Interviewer: The target is a Nudix hydrolase domain-containing protein, with this sequence: MNIEQYISIIEEKITDPTSGLPEEIFLLISRISPMINVDLFIKNSQNEVLLTWRQKGQVYPEGWHIPGGIIRYKEKILDRVHKVAKNELSCKISSDNEPMEINEIMLNQKNRGHFISLLFSCKLLTELPKKLKYVEGIPQIGQWKWHKICPKDIILPHRVYEKFFT

The starting design is a 71-residue minibinder: SYEELEDMIYSMARPAADFFEELLNKESGLFSEEELEAIEEARREVRRVFSELFDLVEEAEERAKAEEEDR

Predicted starting complex, target first:
Amino acid sequence: MNIEQYISIIEEKITDPTSGLPEEIFLLISRISPMINVDLFIKNSQNEVLLTWRQKGQVYPEGWHIPGGIIRYKEKILDRVHKVAKNELSCKISSDNEPMEINEIMLNQKNRGHFISLLFSCKLLTELPKKLKYVEGIPQIGQWKWHKICPKDIILPHRVYEKFFT
Amino acid sequence: SYEELEDMIYSMARPAADFFEELLNKESGLFSEEELEAIEEARREVRRVFSELFDLVEEAEERAKAEEEDR
């Protein structure tokens, strides 16, 4: 079987790439291509930054992170920004039209090792989900919290954004 | 359309968010701490109202899709 035949088999498993990819195919692409993601930078009136708790990565422990998501095939950048707000924060936001920073993030890991990350300044238009608010103890995946300073347990890929916490 | 209704809600919510951000800018010096607390409470109320409006439009859209699928 030649490469074209293998590609055809893989493509038959992709129903609609604009809706996401099967996990194994997504991971294959993530090992051989840079990915583009958006990150939502949200501050409150006390100059605190909104972070959510994320499960561990391949080379870093679980921790706080700036909410974000990978842009899908043929998806507009700002459409993904709004979908991240919906999917991770259960809220509506307004966003600047241009990113406040573009970062290349390269991790020594097999999957998801190369990102072009677009950081967008956003404002909340609706409430954050009260039942996902972090209060105390060990944070749970998906909980949110305002942070005055960059936490020590921020995920490794987001330490680059420490400069924005003050 | 439902998209048009959502666009209208956004067109009201964005200026409201900008307005509250301006009022809560402590460097302006326009308001006392008590007044800033009242403004924060008003912002929370406005966010709650917009949450309700978006929910109503989205729920109506989901009902319309369910009725269309039943045909």
């Amino acid at each position: 079987m030649n490469i074209e035949q293998y590609i055809s088999i893989i493509e038959e498993k992709i129903t609609d790439p604009t809706s996401g990819l099967p996990e194994e195919i997504f991971l294959l692409i993530s090992r051989i291509s840079p990915m583009i993601n958006v990150d939502l930078f949200i501050k409150n009136s006390q100059n605190e930054v909104l972070l959510t708790w994320r499960q561990k990565g391949q080379v870093y422990p679980e921790g706080w992170h700036i909410p974000g998501g990978i842009i899908r095939y043929k998806e507009k950048i700002l459409d993904r920004v709004h979908k991240v707000a919906k999917n991770e924060l259960s809220c509506k936001i307004s966003s600047d039209n241009e990113p406040m920073e573009i970062n290349e993030i390269m991790l020594n890991q097999k999957n998801r090792g190369h990102f072009i990350s677009l950081l967008f300044s956003c404002k909340l238009l609706t409430e954050l989900p009260k039942k996902l608010k972090y209060v105390e103890g060990i944070p749970q995946i998906g909980q949110w919290k305002w942070h005055k300073i960059c936490p020590k347990d921020i995920i490794l890929p987001h330490r680059v954004y420490e400069k924005f916490f003050t | 359309s439902y998209e048009e209704l959502e666009d209208m809600i956004y067109s009201m919510a964005r200026p409201a968010a900008d307005f509250f951000e301006e009022l809560l800018n402590k460097e302006s010096g326009l308001f006392s701490e008590e007044e800033l607390e009242a403004i924060e409470e008003a912002r929370r109320e406005v966010r709650r109202v917009f949450s309700e409006l978006f929910d109503l439009v989205e729920e109506a859209e989901e009902r319309a899709k369910a009725e269309e699928e039943d045909r």

How does it sit?

Designer: Two helices lie against the target's K123 to E127 stretch and nearby residues. On helix 1, Y10, A13 and R14 gather around target L125, while D18 and E21 form salt bridges to K123. On helix 2, R47 rests on L124, T126 and E127, F54 and E58 meet K92, and E40 hydrogen-bonds to S45. All structures here are modeled, so every effect on binding is a prediction.

Interviewer: What happens with Y10→W + R44→L?

Designer: The variant scores far below the start. Binder Y10 lies against target K92 and L125, while R44 only grazes E127. Tryptophan may be too bulky, but with no reliable pose, neither swap can be singled out.

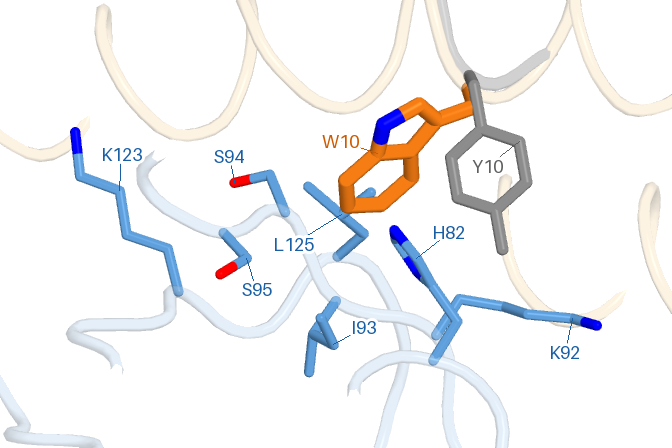
Y10→W overlaid on the earlier pose near target K92 and L125, with the old side chain gray, the new orange and the target blue. In every panel, a dashed line is a polar contact in that particular model; the discussion ignores those that don't recur across predictions.

Interviewer: And L24→H + R43→K?

Designer: It is predicted to bind much worse. Binder L24 rests on target S45, which R43 brushes. Histidine makes a nonpolar contact more polar, though the variant's placement is too uncertain to confirm that explanation.

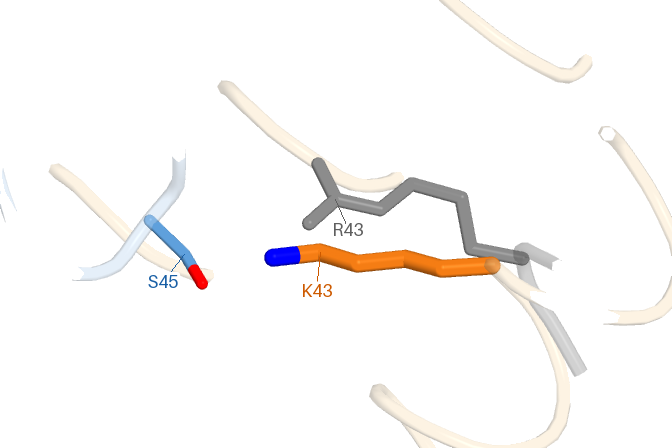
R43→K overlaid on the earlier pose beside target S45.

Interviewer: What about R14→V + R44→F?

Designer: This scores above the start and becomes the working design. Binder V14 keeps arginine's contacts with target S94 and L125, while F44 makes no lasting contact. A compact hydrophobic group plausibly suits L125, but either swap could be responsible.

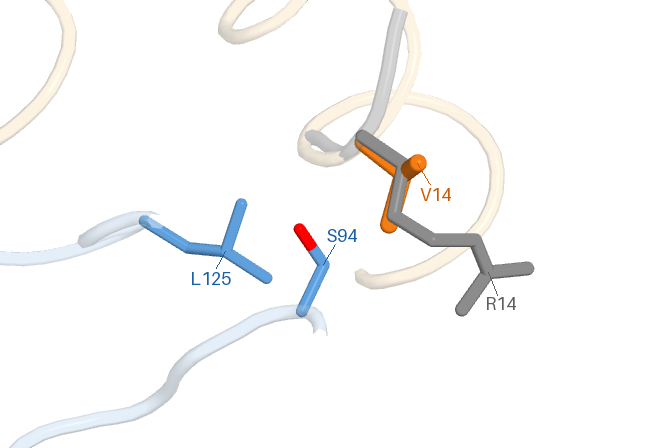
R14→V beside target S94 and L125.

Interviewer: How does R47→A + F54→T compare?

Designer: It scores far below the working design, with no dependable pose. Binder R47 now covers target L124, L125 and T126, and F54 covers K92 and T126. Shrinking both probably removes too much contact surface.

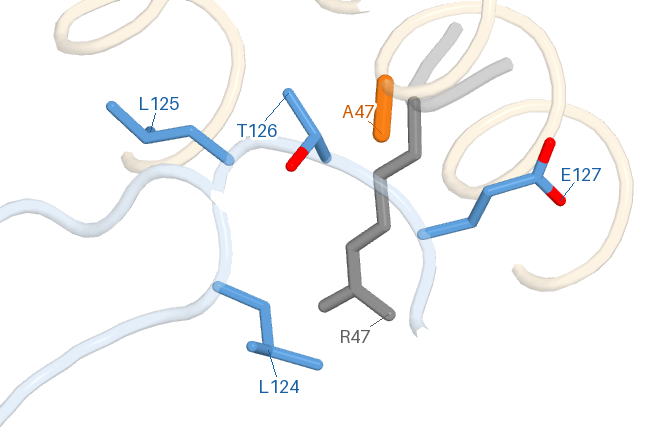
R47→A by target L124 to E127.

Interviewer: Y10→E + S51→N?

Designer: Predicted binding is much worse, and the pose is uncertain. Glutamate removes the binder's ring from target K92 and L125. The longer asparagine may disturb S51's hydrogen bond to the backbone of target E127.

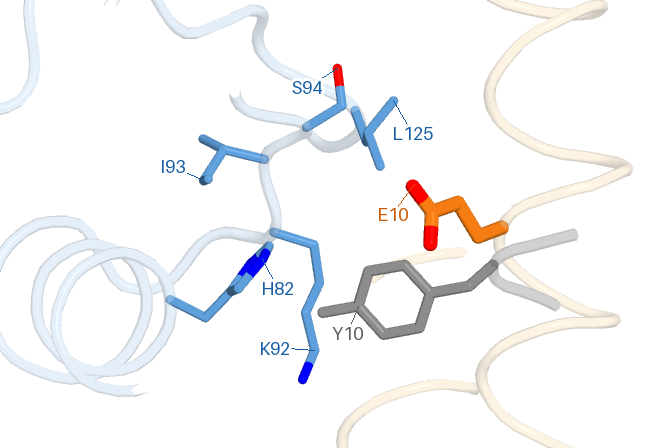
Y10→E near target K92 and L125.

Interviewer: What does E40→A + R48→Q do?

Designer: It scores far lower and finds no convincing placement. Alanine cannot keep E40's hydrogen bond to target S45, and glutamine removes a positive charge beside target E127. Either loss could matter.

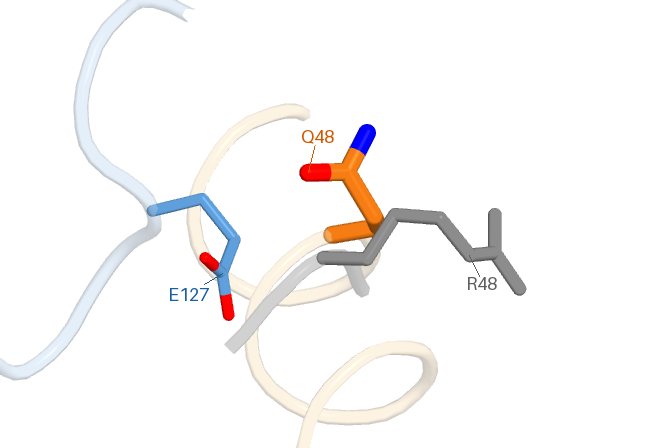
R48→Q beside target E127.

Interviewer: And D18→K + R47→K?

Designer: The prediction is much worse binding, without a settled pose. Binder D18 pairs with target K123, so lysine there would turn attraction into repulsion. K47 stays positive but lacks arginine's flat end, which may help cover L124 to T126.

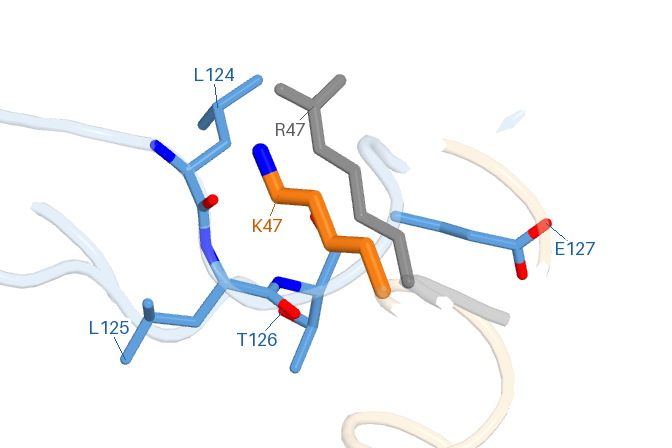
R47→K overlaid on the earlier pose by target L124 to E127.

Interviewer: What about N25→V + R43→E?

Designer: It is predicted to bind better, and both swaps carry into the working design. Binder V25 rests on target S45, where asparagine had no stable contact, while E43 only brushes S45, as arginine did. Binder E40 moves its hydrogen bond from S45 to Q46, and E21 stops packing against K123 but keeps the salt bridge. Valine's added contact may help, though it isn't tested alone.

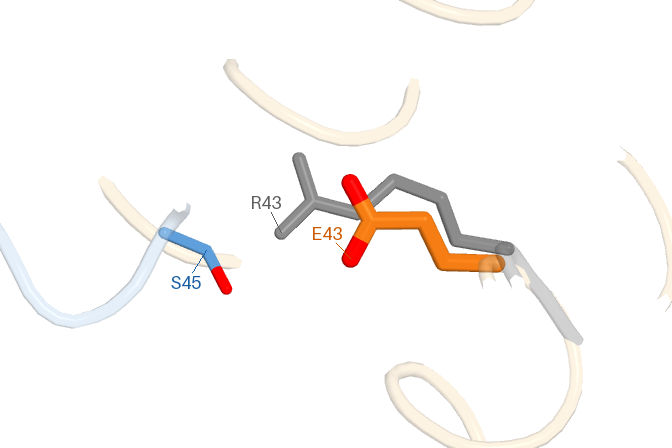
R43→E beside target S45.

Interviewer: Next, A17→E + E21→L?

Designer: That scores far below the working design and has no trustworthy pose. Leucine gives up E21's salt bridge to target K123. Binder A17 lightly touches K123 to L125, where a larger, charged group may fit poorly.

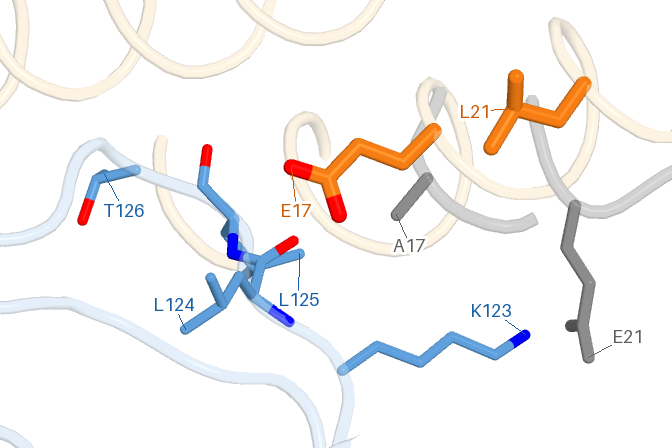
A17→E + E21→L overlaid on the earlier pose by target K123 to T126.

Interviewer: How does Y10→E + F50→S fare?

Designer: It is predicted to bind worse. Binder E10 merely skims target I93 and L125, losing tyrosine's packing on K92 and L125. S50 touches L125 and T126 lightly, as phenylalanine did, so the lost tyrosine is the likelier cause.

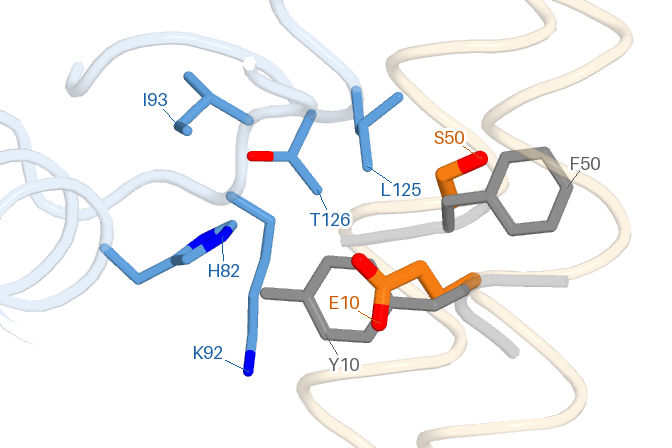
Y10→E + F50→S near target K92, I93, L125 and T126.

Interviewer: R47→M + F54→Y?

Designer: The variant scores far lower, with its position unresolved. Methionine offers target L124 to T126 length without polar groups, and tyrosine adds a hydroxyl near K92 and T126. Which change hurts is unclear.

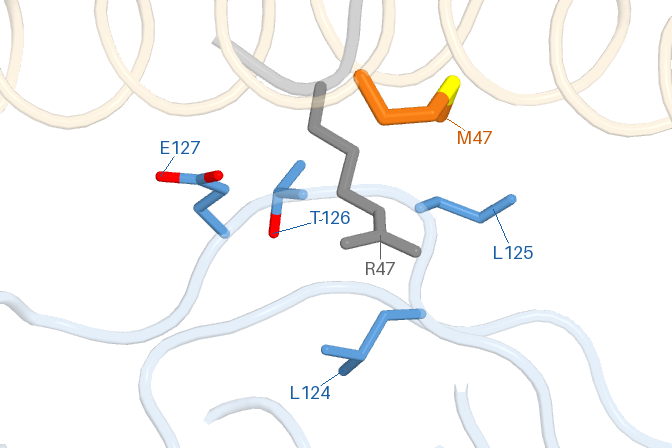
R47→M by target L124 to E127.

Interviewer: And Y10→T + A13→Q?

Designer: Much worse binding is predicted, with no firm pose. Both original residues lie against target L125. Threonine may leave a gap there, while glutamine may crowd the space alanine fills.

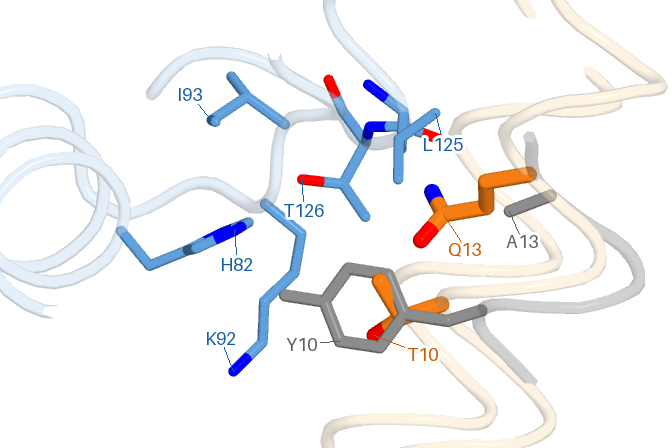
Y10→T + A13→Q overlaid on the earlier pose near target K92 and L125.

Interviewer: What happens with R47→E + F50→Y?

Designer: It scores far below the working design and cannot be placed reliably. Binder E47 would bring a negative charge near target E127. Tyrosine adds a hydroxyl to a ring that only skims L125 and T126.

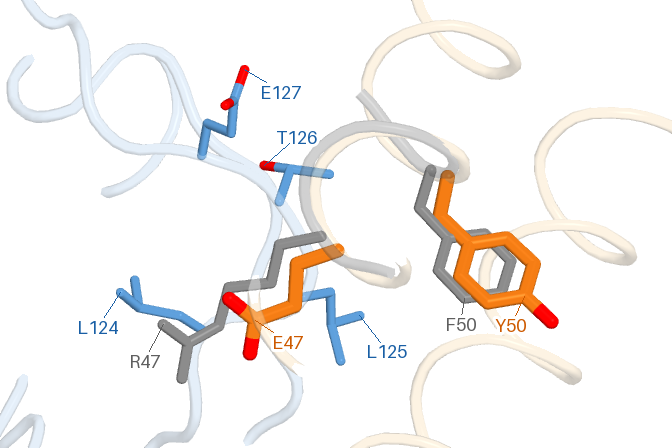
R47→E + F50→Y overlaid on the earlier pose by target L124 to E127.

Interviewer: A17→G + F50→L?

Designer: It is expected to bind much worse, and the pose is doubtful. Both binder positions touch the target only lightly, around L125, so contacts explain little. Glycine may destabilize helix 1.

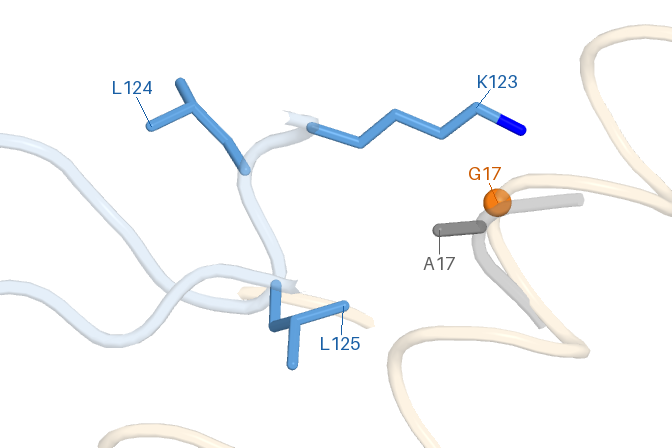
A17→G overlaid on the earlier pose by target K123 to L125.

Interviewer: What about L24→F + R47→E?

Designer: This scores far lower, with no clear placement. Phenylalanine may crowd target S45, where leucine fits. Glutamate replaces the arginine covering L124 to T126, and repulsion from target E127 could explain both E47 variants.

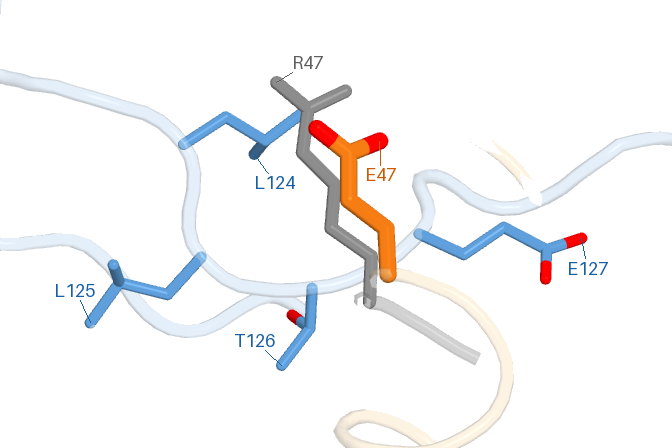
R47→E by target L124 to E127.

Interviewer: And A17→V + R47→S?

Designer: Predicted binding is much worse. Binder V17 gains packing on target K123 and L125, and S47 hydrogen-bonds to the E127 backbone. But arginine's coverage of L124 to T126 disappears, and binder V14 leaves S94. Those losses apparently outweigh the gains.

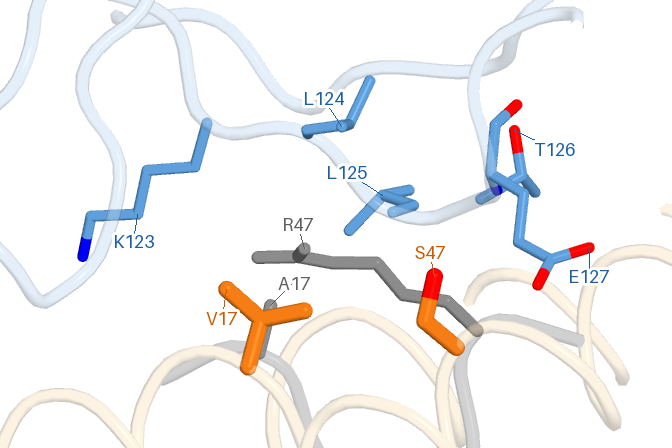
A17→V + R47→S by target K123 to E127.

Interviewer: How about E43→D + F50→L?

Designer: It scores far below the working design. Binder D43 loses a faint touch on target S45, and L50 still skims L125 and T126. Binder R47 gains a hydrogen bond to the L124 backbone, while V14 loses S94. These small shifts don't readily explain so large a drop.

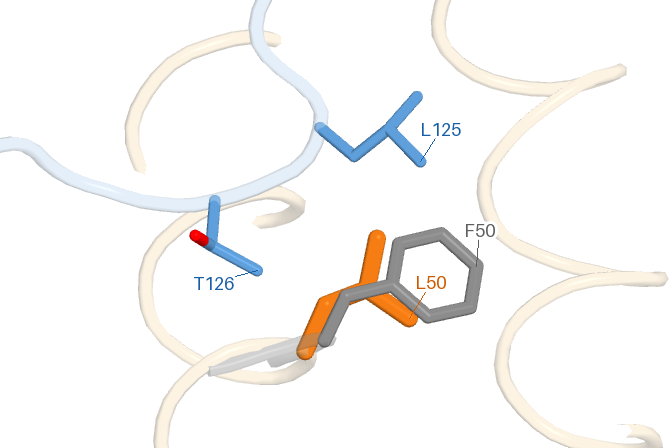
F50→L beside target L125 and T126.

Interviewer: R48→K + F54→K?

Designer: The variant is predicted to bind much worse and lacks a credible pose. K48 preserves the charge near target E127, but K54 replaces a packed ring with a positive group beside target K92, making it the stronger suspect.

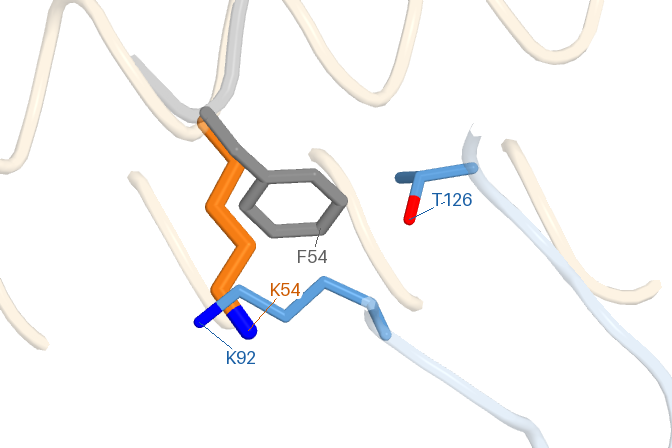
F54→K overlaid on the earlier pose near target K92 and T126.

Interviewer: And R47→H + F50→N?

Designer: This scores above the working design and replaces it. Binder H47 keeps the packing on target L124 to T126 and adds a hydrogen bond to the L124 backbone. N50 turns phenylalanine's faint contact into a hydrogen bond to the L125 backbone, and binder E21 packs against K123 again. Both new side chains seem to suit the exposed backbone, though their contributions can't be separated.

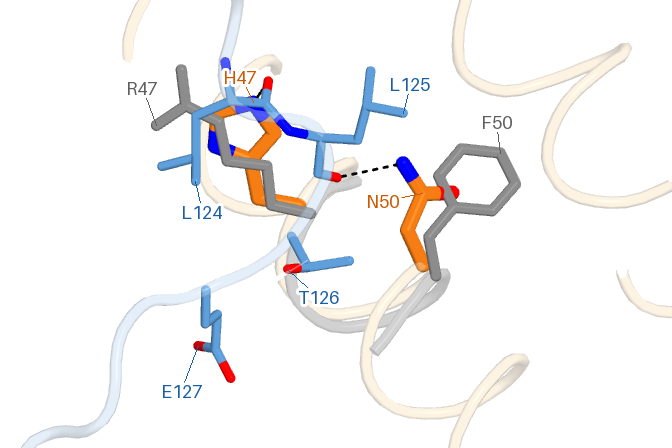
R47→H + F50→N by target L124 to E127.

Interviewer: Which design is best overall?

Designer: That last variant, which scores far above the start and has a confidently modeled interface. It carries R14→V + N25→V + R43→E + R44→F + R47→H + F50→N, and its E43 now hydrogen-bonds to target S45.

Its sequence is: SYEELEDMIYSMAVPAADFFEELLVKESGLFSEEELEAIEEAEFEVHRVNSELFDLVEEAEERAKAEEEDR

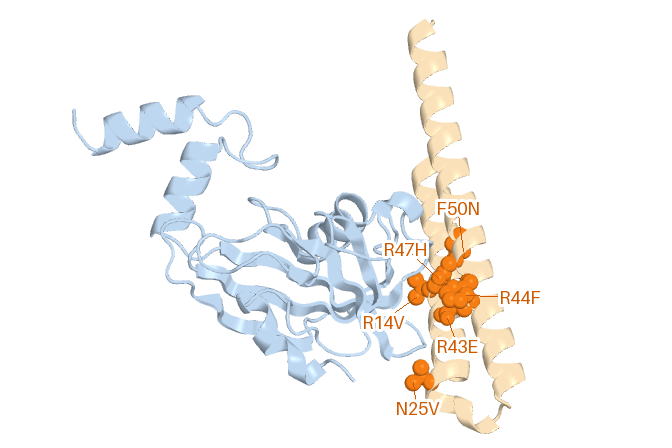
The final complex, with the target pale blue, the binder pale orange and side chains that differ from the start as orange spheres.

Interviewer: So what does this target want from a binder?

Designer: The predictions favor nonpolar cover for target L125, from binder Y10, A13 and V14, and polar partners for the L124, L125 and E127 backbone, from H47, N50 and S51. Position 47 seems to need both packing and hydrogen-bonding ability.

They also favor keeping the binder's F54 ring against K92 and T126, acidic D18 and E21 facing K123, E58 facing K92, and R48 beside E127. Around target S45 and Q46, the best design uses aliphatic L24 and V25 with hydrogen-bonding E40 and E43.

They argue against removing the rings at binder positions 10 and 54, making 47 small or acidic, changing A17, or placing lysine opposite the target's lysines. Because the swaps come in pairs, these single-position preferences remain inferences.